Student: A helical phenylalanine sits beside an asparagine at this site on the fruit fly protein Sleepless. How does the nanobody meet them?

Target: MPLKYHRLLLPLLLFAHQLLAEIPQCFHFTWLGAYSNHSNIHSENCESRVGDFNEIPCAEPLVVTTDDTVPDVKALWQNYTEDRENFLCQMSPGRSCVKYSYIFKGGIQNITYMCANVNSTNGCYRQTHPTGMVVEACVCTSRVGLIPCNGCSKSQSALMGWALCVLGLYQWLYKYRIV

Starting nanobody: QVQLVESGGGLVQPGGSLRLSCVASGFKYDPKIIYSVGWFRQAPGKEREGLSRIDMTGDGSTSYSDSVKGRFTISRDNAKNTVYLQMNSLKPEDTAVYYCARRDLHIRMRIIRTYWGQGTQVTVSS

Structure prediction before any mutation:
Amino acid sequence: MPLKYHRLLLPLLLFAHQLLAEIPQCFHFTWLGAYSNHSNIHSENCESRVGDFNEIPCAEPLVVTTDDTVPDVKALWQNYTEDRENFLCQMSPGRSCVKYSYIFKGGIQNITYMCANVNSTNGCYRQTHPTGMVVEACVCTSRVGLIPCNGCSKSQSALMGWALCVLGLYQWLYKYRIV
Amino acid sequence: QVQLVESGGGLVQPGGSLRLSCVASGFKYDPKIIYSVGWFRQAPGKEREGLSRIDMTGDGSTSYSDSVKGRFTISRDNAKNTVYLQMNSLKPEDTAVYYCARRDLHIRMRIIRTYWGQGTQVTVSS
């Protein structure tokens, strides 16, 4: 057998493996507000939410916080690189990243991050109910290797949003003459 | 692939007893995970109701809802990866699909993940 075919097979397999593993990702979890400790493990789940809280999707797993501050998704991304499968989903072709926020009296009550098929362009969409409830859905497209777009600030919900995240870092570096 | 399978449901007369089993398979040991197993039930047209819980990682602490306290007993057999619900003094109101669920808490990431069984029917009627 020609030796050159044997030497090409391994690099091609490695290259193919790299391409298949580089699918864009989204954050995938729900935050239902503060959890005090694991003693609430049975009382809080997606199926226990009723009434107005059914206005946004709920997707396991849950991320808990010790108070009412929203989860620090940047810290999850940065500090748990070996455990990312626990809070990410694959943004398969035809899918987008979505961030659903349930807002009442100016406070964020719930957040759901997920991959989804949506029939809308990237951007943020709001629905305000007469009771003062607001449901916000922000749709975006993640890029391979970058922090998922649905974890960025609300002003960065599209390709422009990713650019603003990256540009913000470059502008900071430029300002301090590091680059 | 992780899985929970309930068994032991069926038809029983009022005042009777049943023992439900929840067998877990495919879960890998992880010292960063603490977890509990609970029993739930859902009657047609009603919300799912939590019944009992046992702490699997710690000392085996249990809790019960008021609707079943004194009649139902949760227990575990770690060698068989099984959790039981002993149901005594059954009433027609106990008719429902019964589910077990495992709830994992990752102690560092503070991520809660819940795994549900498919359910087993319990019918209490004469």
């Amino acid at each position: 057998m020609p030796l050159k075919y044997h030497r090409l097979l391994l690099p091609l397999l490695l290259f193919a493996h790299q391409l298949l593993a580089e699918i864009p990702q989204c954050f995938h979890f729900t935050w239902l507000g503060a959890y005090s400790n694991h003693s609430n493990i049975h009382s809080e789940n997606c199926e226990s939410r009723v009434g107005d809280f059914n206005e946004i999707p709920c997707a396991e797993p849950l991320v808990v916080t010790t108070d009412d501050t929203v989860p620090d998704v940047k810290a999850l991304w940065q500090n748990y690189t070996e455990d990312r499968e626990n809070f990410l989903c694959q943004m398969s072709p035809g899918r987008s990243c979505v961030k659903y926020s349930y807002i009442f009296k100016g406070g964020i009550q719930n957040i759901t991050y997920m991959c989804a098929n949506v029939n809308s362009t990237n951007g943020c969409y709001r629905q305000t109910h007469p009771t003062g409830m607001v449901v916000e859905a922000c749709v975006c497209t993640s890029r391979v290797g970058l922090i998922p777009c649905n974890g960025c600030s609300k002003s960065q919900s599209a390709l422009m949003g990713w650019a603003l995240c990256v540009l913000g870092l470059y502008q900071w570096l430029y300002k301090y003459r590091i680059v | 692939q992780v899985q929970l399978v309930e068994s032991g449901g069926g038809l029983v007369q009022p005042g009777g007893s049943l023992r439900l089993s929840c067998v877990a398979s495919g879960f890998k040991y992880d010292p960063k995970i603490i977890y509990s197993v609970g029993w739930f039930r859902q009657a047609p047209g009603k919300e799912r109701e939590g019944l009992s819980r046992i702490d699997m990682t710690g000392d085996g602490s249990t809790s019960y809802s008021d609707s079943v306290k004194g009649r139902f007993t949760i227990s575990r057999d770690n060698a068989k990866n099984t959790v039981y619900l002993q149901m005594n003094s059954l009433k027609p109101e106990d008719t429902a699909v019964y589910y077990c669920a495992r709830r994992d808490l990752h102690i560092r990431m503070r991520i809660i993940r819940t795994y549900w069984g498919q359910g087993t029917q319990v019918t209490v009627s004469s």

Tutor: Through CDR3, which includes binder positions 103 to 114, numbering sequentially. Met109 and Ile111 rest against that pair, target Phe87 and Asn86, while Arg110 and Ile112 pair backbone to backbone with target strand residues Val64 and Leu62. All structures and substitution effects here are computed, not measured.

Student: Does M109I weaken binding?

Tutor: No, predicted binding looks unaffected, so the start stays. The nanobody sits differently, though: Met109 touches target Tyr80, Asp83, Asn86 and Phe87, whereas Ile109 meets Ala75 and Leu76.

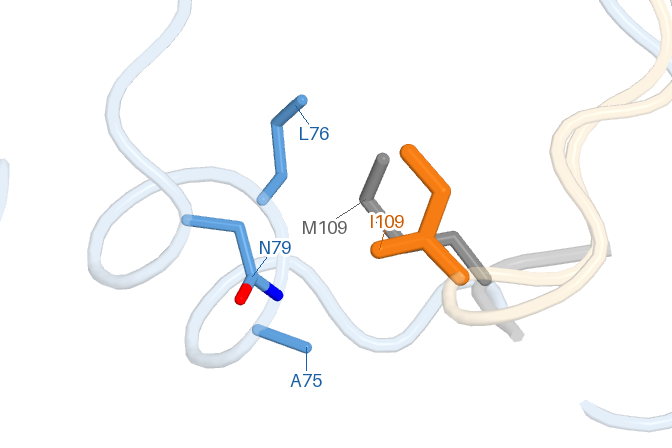
M109I near target Ala75 and Leu76, with the old binder overlaid on the new pose, the old side chain gray, the new orange and target residues blue. Here and below, any dashes link polar atoms that lie close in one sampled model; the discussion ignores those that don't recur across predictions.

Student: Could R113S weaken the interaction?

Tutor: Yes, it likely does, and no reliable pose emerges. Arg113 lies against target Pro61 and hydrogen-bonds to the Asn86 backbone. Serine is probably too short to do both.

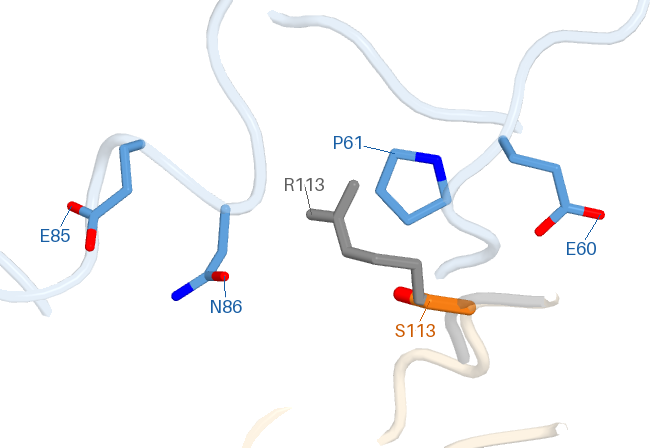
R113S overlaid on the earlier pose, near target Pro61 and Asn86.

Student: Say whether D30S with I111L raises binding.

Tutor: It does, by a large predicted margin, making this the best design so far. Leu111 keeps isoleucine's contacts with target Pro61, Asn86 and Phe87 and adds Val63, perhaps because branching farther from the backbone fits this largely nonpolar patch. Binder Leu105 also gains target Ile41, and binder Thr114 hydrogen-bonds to target Glu60. Binder position 30, in CDR1, makes no steady contact either way, so I111L is the likelier cause, though it isn't isolated.

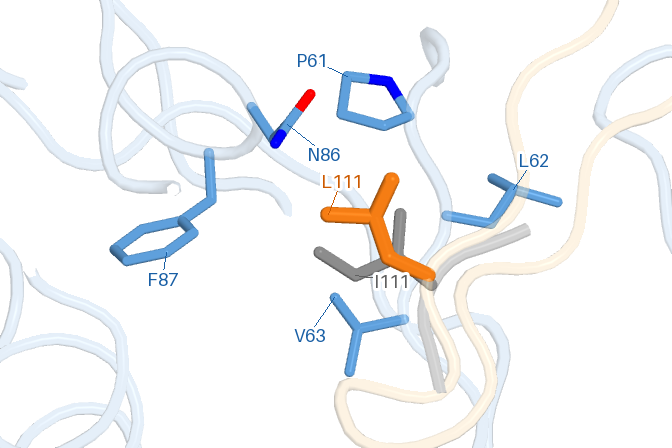
I111L among target Pro61, Val63, Asn86 and Phe87.

Student: Explain what I112L does to binding.

Tutor: It is predicted to impair it severely. Ile112 touches target Ile41 and pairs with the Leu62 backbone, but the leucine variant cannot be placed with confidence. Isoleucine branches at its beta carbon, which favors an extended backbone and may support that pairing.

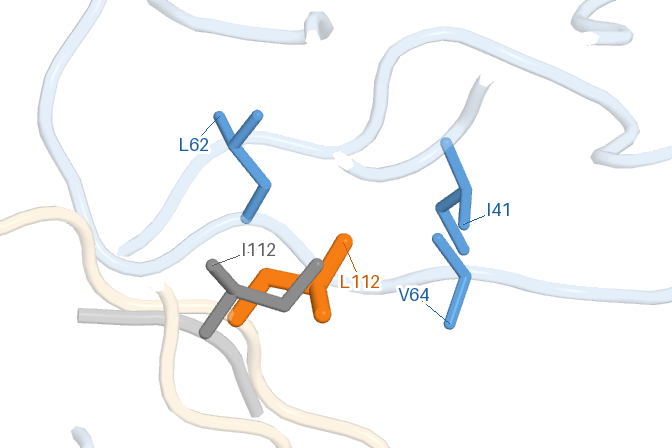
I112L beside target Ile41, Leu62 and Val64.

Student: Does R108F with R110H weaken binding?

Tutor: Yes, in the prediction it does. Phe108 stays against target Tyr80 and adds a backbone hydrogen bond to it. His110 keeps the packing and backbone pairing with target Val64 but loses arginine's additional hydrogen bond to that backbone. Either substitution could be responsible.

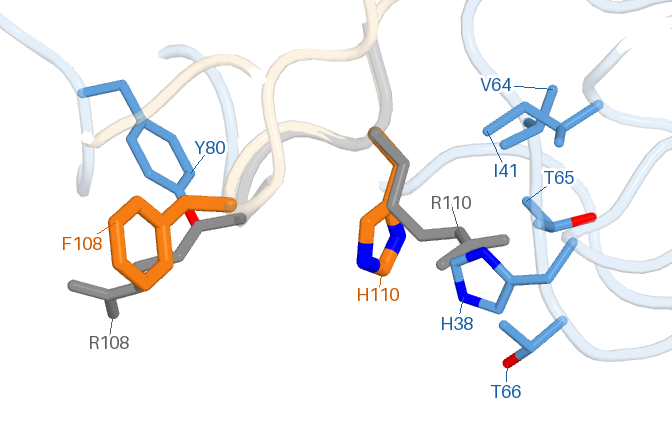
R108F and R110H with target Val64 and Tyr80.

Student: Could M109I weaken the interaction now that the binder has Ser30 and Leu111?

Tutor: Unlikely; it is expected to strengthen it, and this becomes the best design so far. Both side chains touch target Leu76, Tyr80, Asp83, Asn86 and Phe87, so the contacts don't explain the gain. The stiffer isoleucine may fit better here, but its earlier neutral result suggests that this depends on the surrounding sequence.

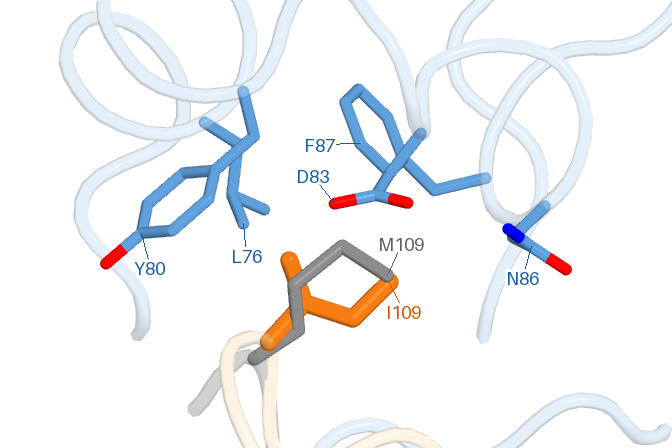
M109I among target Leu76, Tyr80, Asp83, Asn86 and Phe87.

Student: Say whether I112M raises binding.

Tutor: It doesn't; predicted binding drops steeply, leaving no dependable pose. Ile112 nestles against target Ile41 and Val64 while pairing with Leu62. Methionine and leucine are both hydrophobic, so this position seems to need isoleucine's shape too.

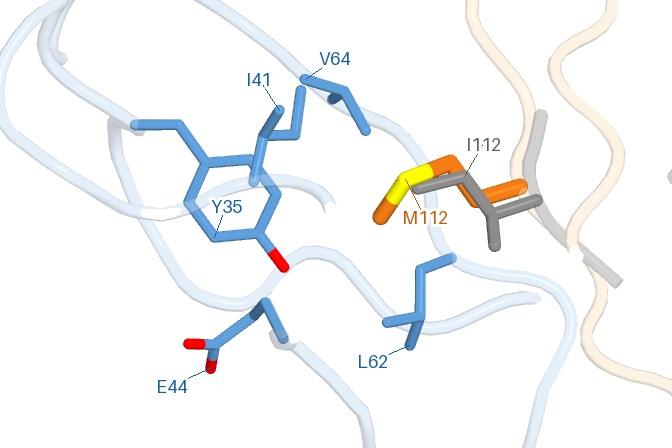
I112M near target Ile41, Leu62 and Val64.

Student: What do R103N and R110A together do to binding?

Tutor: They greatly impair modelled binding, and the placement becomes uncertain. Arg103 hydrogen-bonds to the backbones of target Ile41 and Glu44 and leans on His42, a reach asparagine probably lacks. Alanine also cannot replace Arg110's side chain near target Asn37 and Val64. The two effects can't be separated.

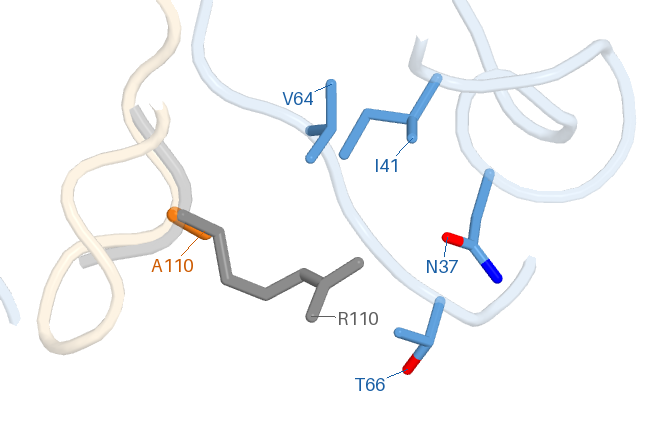
R110A overlaid on the earlier pose, near target Asn37 and Val64.

Student: Does H106A with R110Q weaken binding?

Tutor: Yes, the predicted loss is large, with no trustworthy pose. His106 touches and hydrogen-bonds to target Asp83, and alanine's side chain cannot form such a bond. Glutamine may also fail to reproduce Arg110's contacts with target Asn37 and Val64.

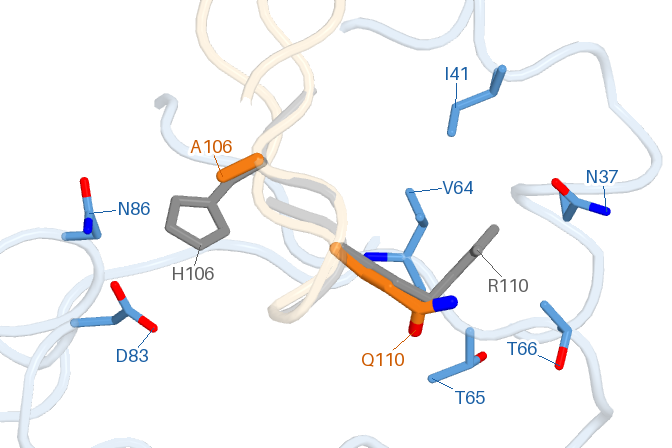
H106A and R110Q overlaid on the earlier pose, near target Asn37, Val64 and Asp83.

Student: Could L111E with T114V weaken the interaction?

Tutor: Yes, it likely weakens it greatly, and the prediction settles on no clear arrangement. Glutamate would put a charge where Leu111 meets nonpolar target Pro61, Val63 and Phe87. Valine removes the hydroxyl that Thr114 offers target Glu60. Both are plausible costs.

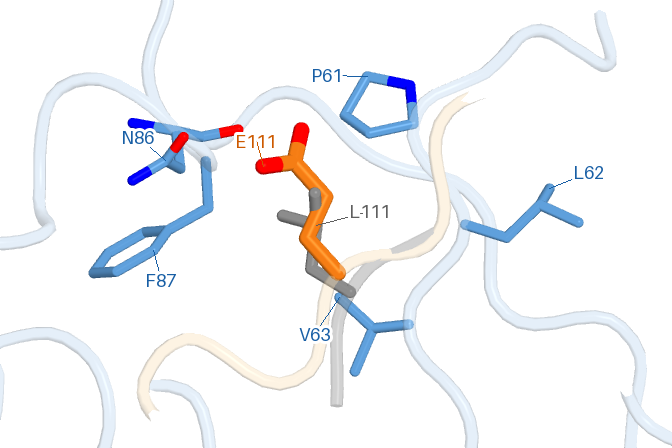
L111E overlaid on the earlier pose, among target Pro61, Val63 and Phe87.

Student: Say whether S30D with R110N raises binding.

Tutor: It doesn't; computed binding is flat, so neither is kept. Asn110 loses the hydrogen bond to target Asn37 but retains the packing and backbone pairing with Val64, while binder position 30 still has no steady partner. Unless the effects cancel, arginine is dispensable at 110.

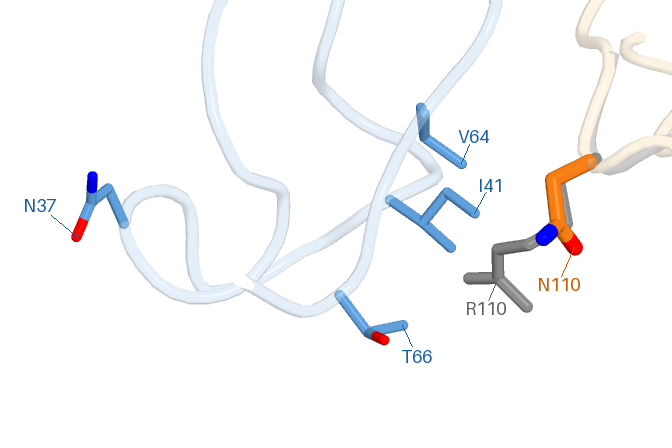
R110N beside target Asn37 and Val64.

Student: Explain what I34S with L105F does.

Tutor: The pair enhances predicted binding and becomes the best design so far. Phe105 touches target Ile41 as leucine does, perhaps offering it a broader nonpolar face. Binder position 34, in CDR1, has no steady contact before or after. Elsewhere, binder Lys32 and Arg103 gain salt bridges to target Glu82 and Glu60 respectively, and Arg110 adds a hydrogen bond to the target's Val64 backbone. Neither substitution can take sole credit.

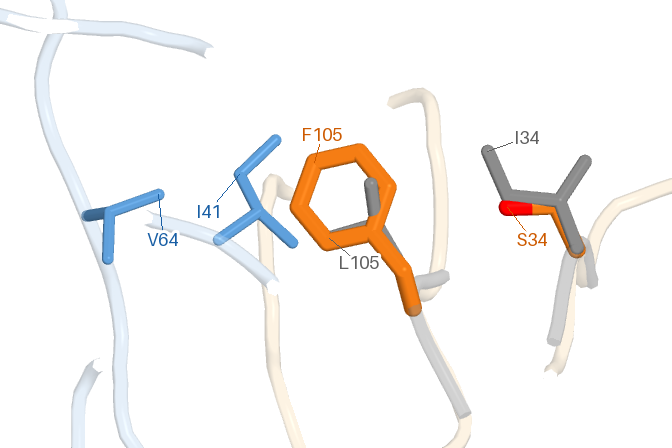
I34S and L105F, with target Ile41 and Val64.

Student: Does I109L with R110G weaken binding?

Tutor: Yes, modelled binding falls sharply and the pose shifts. Leu109 keeps target Leu76 and Tyr80 and gains Ala75, but leaves Asp83, Asn86 and Phe87. Gly110 pairs with target Thr66 instead of Val64. Glycine's flexibility may let the loop slip.

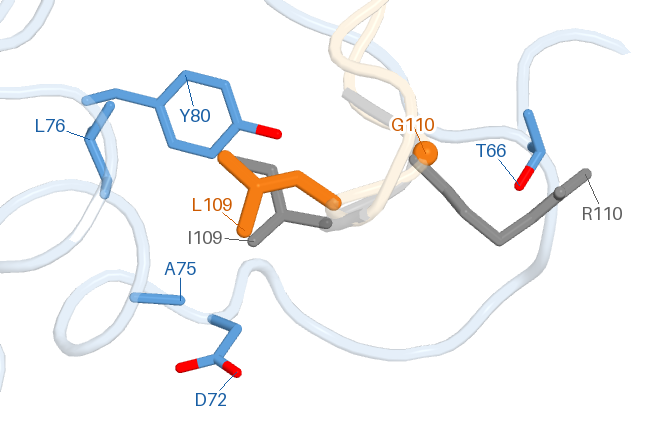
I109L and R110G near target Thr66, Ala75, Leu76 and Tyr80, with the old binder overlaid on the new pose.

Student: Could F105L with R110G weaken the interaction?

Tutor: Yes, that is the prediction, again in a different pose. Position 105 trades its contact with target Ile41 for a mere brush against Thr66, and Gly110 again pairs with Thr66 rather than Val64. The repeated shift points toward glycine, though neither variant tests it alone.

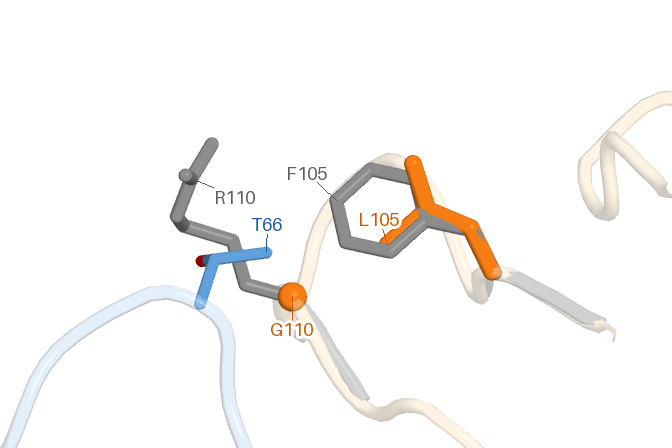
F105L and R110G near target Thr66, with the old binder overlaid on the new pose.

Student: Say whether I109Y with R110W raises binding.

Tutor: It doesn't; it lowers predicted binding greatly. Tyr109 keeps target Leu76, Tyr80 and Asp83 and hydrogen-bonds to Asn86, but loses Phe87. Trp110 keeps the pairing with target Val64, loses arginine's additional hydrogen bond and spreads onto Thr65 and Thr66. Two bulky rings may fit poorly despite their new contacts.

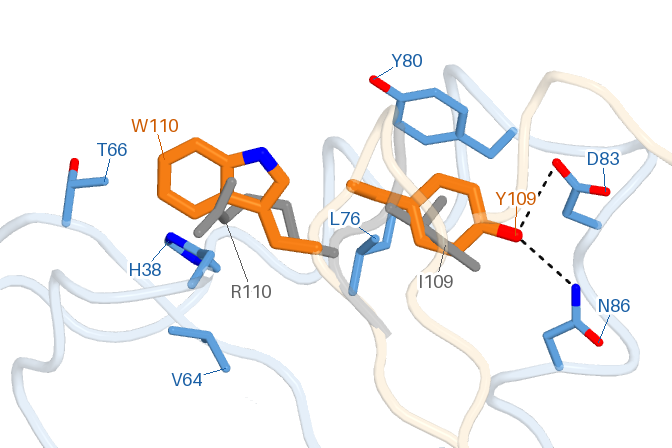
I109Y and R110W with target Val64, Thr66, Tyr80 and Asn86.

Student: Which design is best overall?

Tutor: The one carrying D30S, I34S, L105F, M109I and I111L, which is predicted to bind far better than the start: QVQLVESGGGLVQPGGSLRLSCVASGFKYSPKISYSVGWFRQAPGKEREGLSRIDMTGDGSTSYSDSVKGRFTISRDNAKNTVYLQMNSLKPEDTAVYYCARRDFHIRIRLIRTYWGQGTQVTVSS

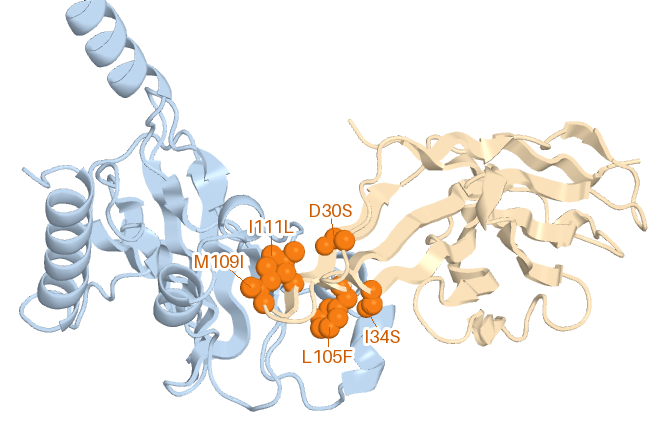
The whole final complex, with the target pale blue, the binder pale orange and side chains that differ from the start as orange spheres.

Student: So what does this target want from a binder?

Tutor: The predictions favor an extended CDR3 whose positions 110 and 112 pair with the backbones of target Val64 and Leu62. Around that pairing they favor particular nonpolar shapes: isoleucine at 109 against target Leu76, Tyr80 and Phe87, leucine at 111 against target Pro61, Val63 and Phe87, and isoleucine at 112 and probably phenylalanine at 105 against target Ile41. Polar contacts flank this core, with binder Arg103 and Arg113 reaching the target's backbone and Thr114 meeting target Glu60.

They disfavor leucine or methionine at 112 and serine at 113. Less certainly, since the evidence comes from paired substitutions, they also disfavor glycine at 110, a negative charge at 111, large rings at both 109 and 110, and giving up binder Arg103, His106 or Thr114.